# Substitutions in a nanobody against a Ureibacillus GIY-YIG protein

The target is a GIY-YIG domain-containing protein from Ureibacillus, possibly a single domain of it.

Target sequence: MTSSRKTTKNNKEKNVLIYVGPTVKGLSRYSSFIGGYPEIHNAHKENCPAFTTLFIEPERLIDFEKKLKNPNSVESAFYKNVEKYFSEVK

Starting nanobody, numbered sequentially along the chain: QVQLQESGGGLVQAGESLRLSCAASGGTSSLNGMGWFRQAPGKEREFVASIDLSNGYQYAMDFVKGRFTISRDNSKNTLYLQMNSLKPEDTAVYYCAARRSKVAFPSEDYFDYWGQGTQVTVSS

All structures and binding effects here are computed predictions, not measurements.

## Round 1: A104S/P106Y

Both positions are in the binder's CDR3, where A104 grazes target T53 and P106 packs against target V74 and F78. I'd call A104S/P106Y a predicted loser for binding. The variant has no reliable pose, so the starting design remains the template. Replacing proline's compact ring with tyrosine could crowd the interface, but the effects of the two substitutions cannot be separated.

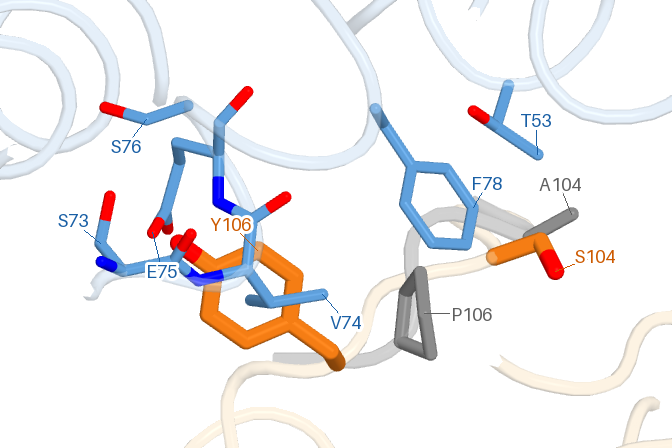
A104S/P106Y overlaid on the earlier pose near target T53, V74 and F78, with old side chains gray, new ones orange and target residues blue. Dashes in these pictures mark polar contacts in a single prediction; only those that persist from model to model count as bonds in the text.

## Round 2: S101L

Binder S101, in CDR3, makes only marginal contact with target E57. The predicted binding verdict on S101L: worsened. The model cannot place this variant with confidence. Leucine may be a poor neighbor for a carboxylate, since it adds hydrophobic bulk and removes a hydroxyl able to hydrogen-bond.

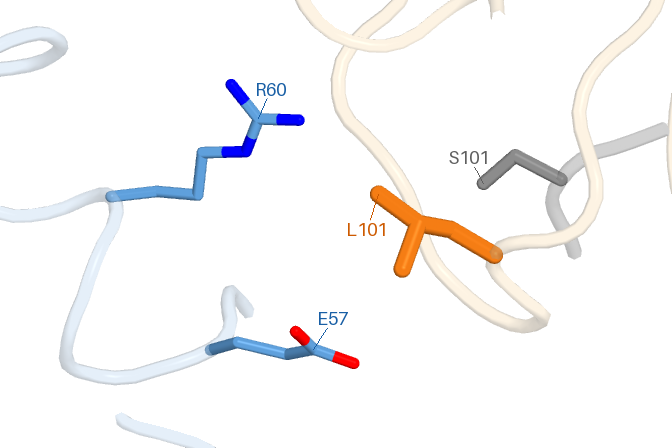
S101L with target E57 and R60.

## Round 3: Y57E/Q58T

In the binder's CDR2, Y57 brushes target K45, while Q58 has no consistent target contact. Against the target, Y57E/Q58T is predicted to be favorable, and it becomes the template.

Binder E57 packs against target P49, which T58 also touches lightly, and binder V103 gains a contact with target I56. A negative charge might suit the neighborhood of target K45, although no salt bridge appears. Neither substitution can take the credit alone.

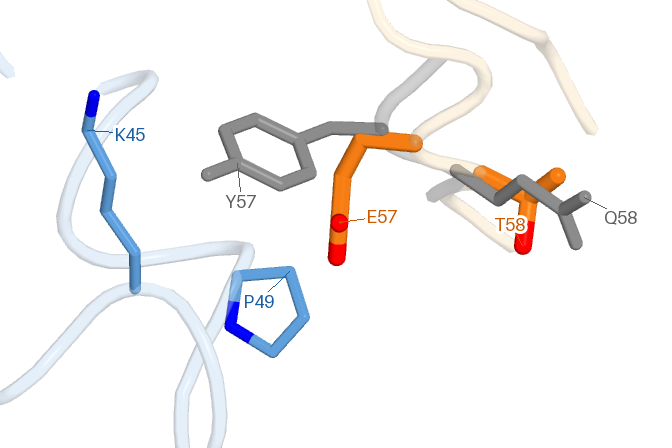
Y57E/Q58T with target K45 and P49.

## Round 4: A104V

Binder A104 just reaches T53, on a target helix. Our model suggests that A104V hinders recognition of the target, so alanine stays.

Valine packs against T53, and binder F105 picks up target I56. These added contacts do not explain the decline. One possibility is that a branched side chain strains this part of CDR3.

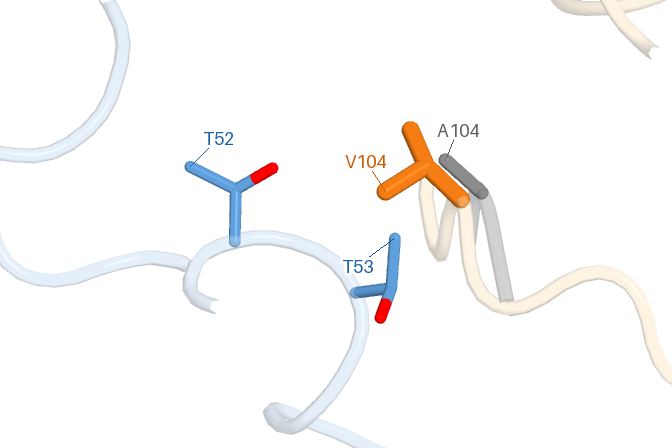
A104V with target T52 and T53.

## Round 5: F105R

Binder F105, in CDR3, nestles among target T53, L54, F64, V74, E75 and F78. I'd call F105R a heavy loser for predicted binding, and no dependable pose emerges. The pocket is largely hydrophobic, so arginine probably pays for burying a charge while giving up the ring's packing. Nearby E75 does not appear to compensate.

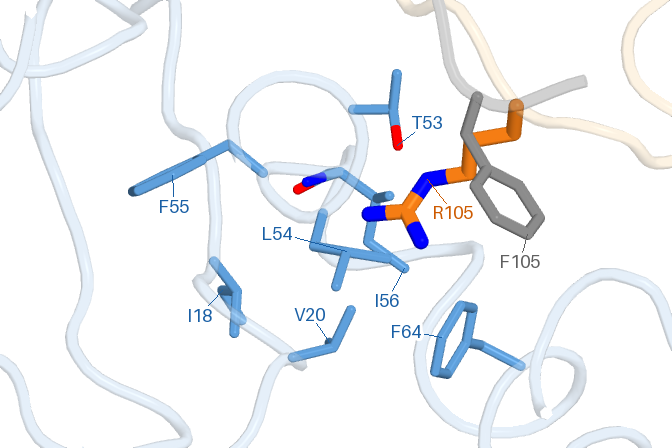
F105R overlaid on the earlier pose, with target residues including T53, L54, I56 and F64.

## Round 6: P106F

In the current template, binder P106 rests against target F78. The computed binding verdict on P106F: much worsened. As with the variant carrying tyrosine here, the pose is uncertain. An aromatic ring may be too large for the space, and losing proline may also loosen the loop right beside binder F105.

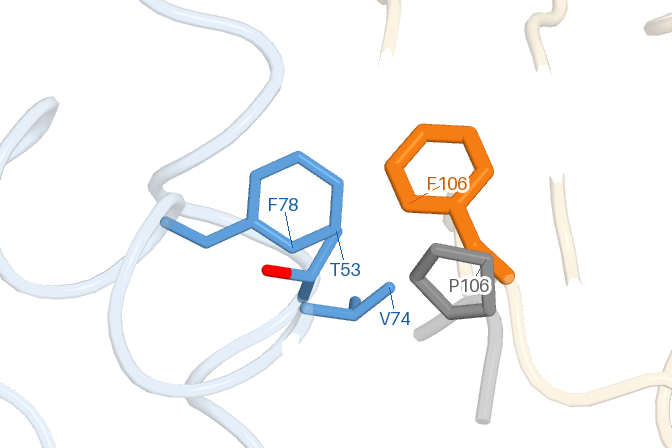
P106F with target T53, V74 and F78.

## Round 7: Y59W

Binder Y59, in CDR2, lies against the target's helical residues P49, T53 and F78. For target binding, Y59W comes out as favorable in the prediction, and it joins Y57E/Q58T in the template.

Tryptophan keeps that packing and adds a hydrogen bond to the P49 backbone, while binder framework residue M61 loses its contact with target A77. The indole likely suits this spot because it combines a broad nonpolar face with an NH that can donate to a backbone carbonyl.

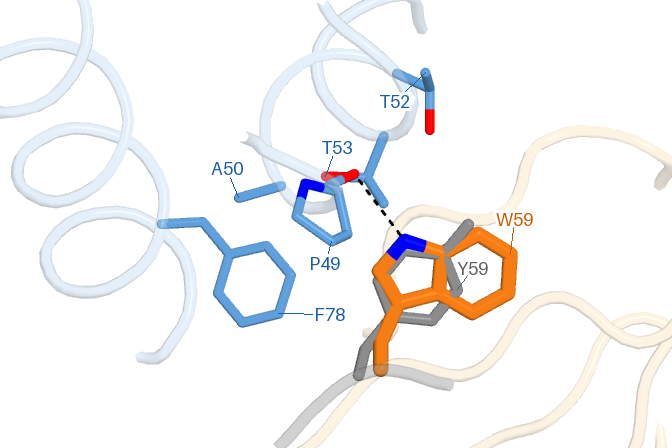
Y59W with target P49, A50, T52, T53 and F78.

## Round 8: W59Y/A104G

Binder W59 hydrogen-bonds to the backbone of target P49 and packs on P49, T53 and F78, while binder A104 skims T53. Our model suggests that W59Y/A104G severely hinders recognition, and the template is unchanged.

No trustworthy pose is found. The reversion presumably forfeits the hydrogen bond, but the round 3 design had a pose with Y59 and differs from this variant only at position 104. That points to a cost from glycine too, perhaps through extra loop flexibility.

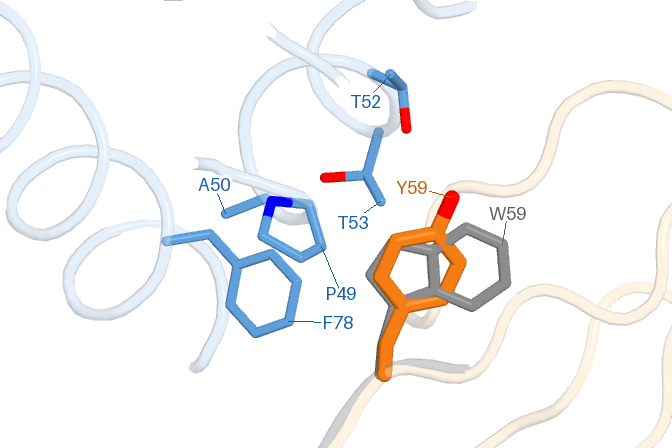
W59Y overlaid on the earlier pose, with target P49, T53 and F78.

## Round 9: V103I

Binder V103, in CDR3, packs against the target's loop residues I56 and E57. I'd call V103I a major loser for binding as modelled. Although isoleucine adds only one carbon, the variant cannot be positioned reliably. The fit against this loop may be too close to accept a longer side chain.

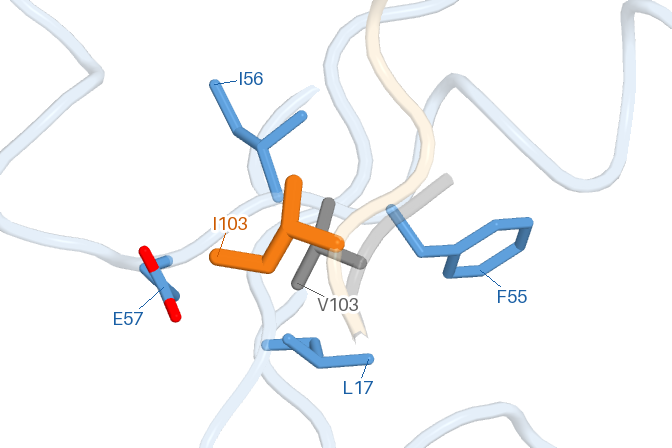
V103I overlaid on the earlier pose, with target L17, F55, I56 and E57.

## Round 10: Y110N

Binder Y110, also in CDR3, packs against target R60. The predicted binding verdict on Y110N: sharply worsened, with no convincing pose. An aromatic ring can lie along an arginine and interact with its positive charge. Asparagine is polar, but probably too short to replace what tyrosine offers here.

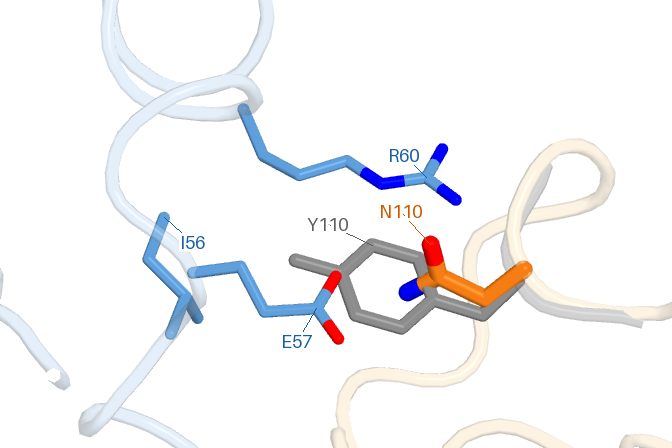
Y110N overlaid on the earlier pose, with target I56, E57 and R60.

## Round 11: V103S

The template still has binder V103 against target I56 and E57. For the target interaction, V103S is computed to be unfavorable, so valine stays.

Serine hydrogen-bonds to the backbone of target F55 and keeps the I56 contact, but no longer packs on E57. Binder K102 gains packing on target N15 and a backbone hydrogen bond to target E57, while binder framework residue F47 loses target F78. The new polar contacts apparently fail to repay the lost packing. Taken with V103I, this suggests that both valine's size and its nonpolar character matter.

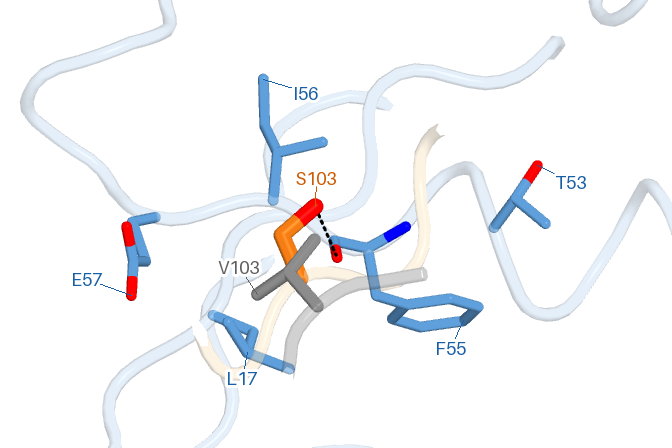
V103S with target F55, I56 and E57.

## Round 12: S107I

Binder S107, in CDR3, lightly touches target K67 and E75. Our model suggests that S107I hinders recognition of the target, and it is not kept.

The binder adopts a different pose, with I107 packing on target T53, V74, E75 and F78. Binder F105 contacts these same residues in the template. The bulkier side chain may not fit the original arrangement, forcing a less favorable one.

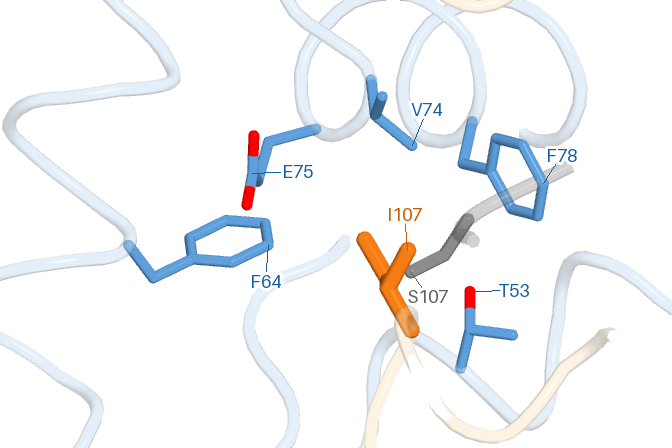
S107I with target T53, F64, V74, E75 and F78, the old binder overlaid on the new pose.

## Round 13: A104H

Binder A104 has only its glancing contact with target T53. I'd call A104H a big loser in predicted binding. The model settles on no credible pose. Since valine is already unfavorable, an imidazole ring probably exceeds the room available beside the target helix.

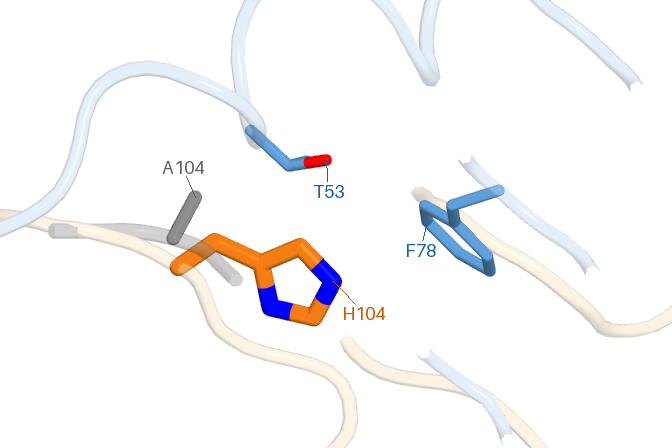
A104H overlaid on the earlier pose, with target T53 and F78.

## Round 14: Y110F

Binder Y110 lies against target R60, and this substitution removes only its hydroxyl. The modelled binding verdict on Y110F: greatly worsened, again without a reliable pose.

Neither asparagine's polarity nor phenylalanine's ring is enough, so the position seems to need the whole phenol. The template shows no hydrogen bond from Y110 to the target, leaving the hydroxyl's role unexplained.

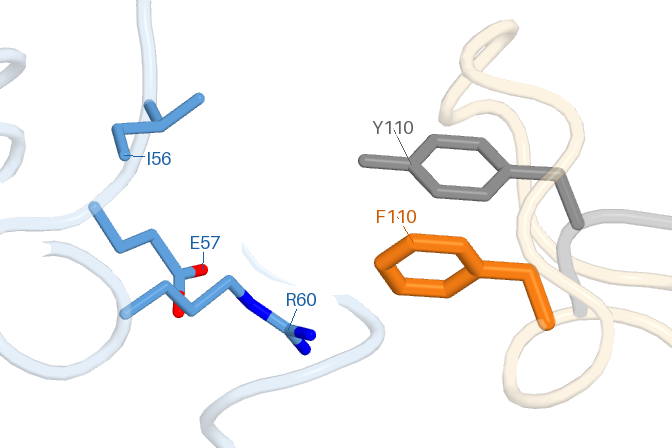
Y110F with target I56, E57 and R60.

## Round 15: E57Y/A104G

In this template, binder E57 sits at the edge of contact with target K45, as does binder A104 with target T53. Toward the target, E57Y/A104G is predicted to be strongly unfavorable, and neither change is kept.

The pose is unresolved, as it was with the other A104G variant. Glycine is a shared suspect, but the result cannot tell us how much the glutamate contributes.

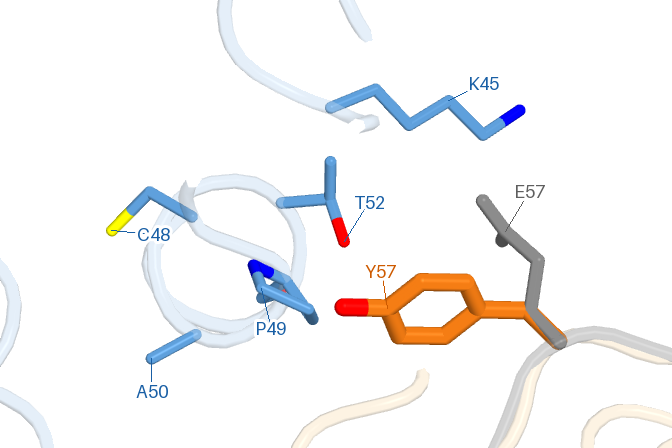
E57Y overlaid on the earlier pose, with target K45, P49 and T52.

## Round 16: A104Y

Here tyrosine replaces binder A104, whose methyl group barely reaches target T53. Our model suggests that A104Y badly hinders recognition, and it yields no clear pose. Crowding is a plausible cause, as for histidine. Because the glycine and serine variants also fare worse, albeit with other changes present, alanine may offer the best balance of small size and backbone restraint.

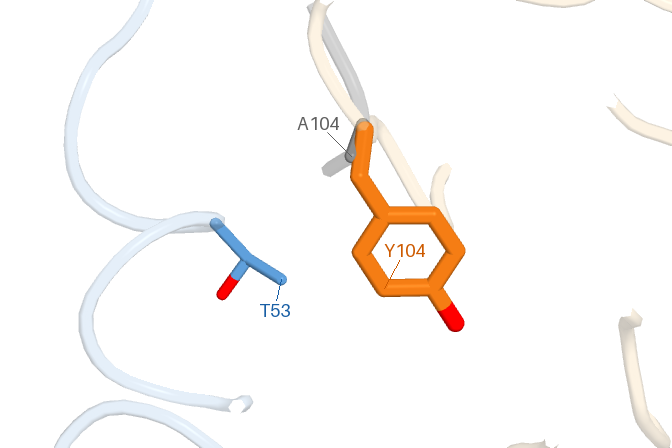
A104Y with target T53.

## Round 17: S107G

Binder S107 sits at the fringe of target K67 and E75. I'd call S107G a big winner for predicted binding, and it becomes the template.

G107 merely grazes target V74, so its own contacts do not explain the gain. Removing the side chain may relieve crowding or allow a backbone turn that seats CDR3 better. Either would fit the poorer result with isoleucine.

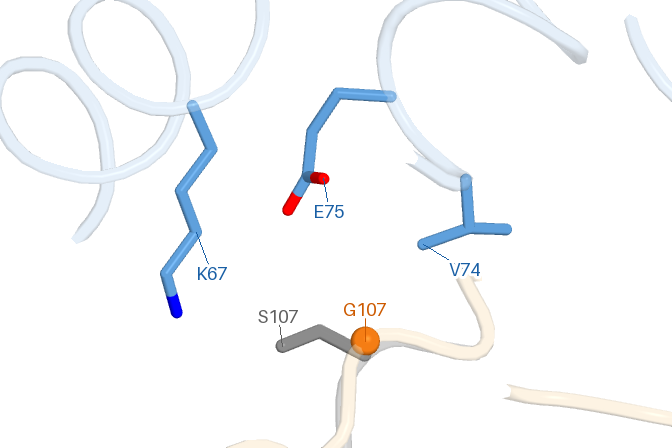
S107G with target K67, V74 and E75.

## The resulting design

The best design carries Y57E/Q58T/Y59W/S107G. Its predicted binding is far better than that of the starting nanobody, and its interface is modelled with confidence.

Final sequence: QVQLQESGGGLVQAGESLRLSCAASGGTSSLNGMGWFRQAPGKEREFVASIDLSNGETWAMDFVKGRFTISRDNSKNTLYLQMNSLKPEDTAVYYCAARRSKVAFPGEDYFDYWGQGTQVTVSS

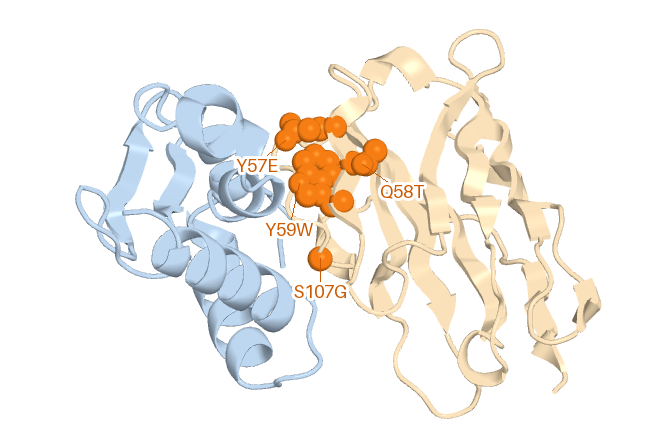
The whole final complex, with the target pale blue, the binder pale orange and side chains that differ from the start as orange spheres.

## What the target wants from a binder

The predictions favor a hydrophobic center, with binder F105 set among target T53, L54, F64, V74, E75 and F78. Beside it, binder P106 rests on target F78, and framework residues F47 and M61 cover target V74, F78 and A77. In CDR2, tryptophan is preferred at 59, where it both packs and hydrogen-bonds to the target P49 backbone. Binder E57 and T58 are supported as a pair.

Around that center, the predictions favor closely fitted CDR3 residues: valine at 103 against target I56 and E57, alanine at 104, glycine at 107 and tyrosine at 110 against target R60. Binder S101 hydrogen-bonds to target E57 in the final model. Binder D109, never varied, forms a salt bridge with target K67 and a backbone hydrogen bond to R60, despite lying near the like-charged D63.

The models argue against arginine at binder position 105, aromatic rings at 104 or 106, added bulk at 101, 103, 104 or 107, and trimming V103 or Y110. Glycine helps predicted binding at 107 but looks costly at 104. Extra contacts alone are a poor guide here, since A104V, V103S and S107I each make new ones and are all predicted to bind less well.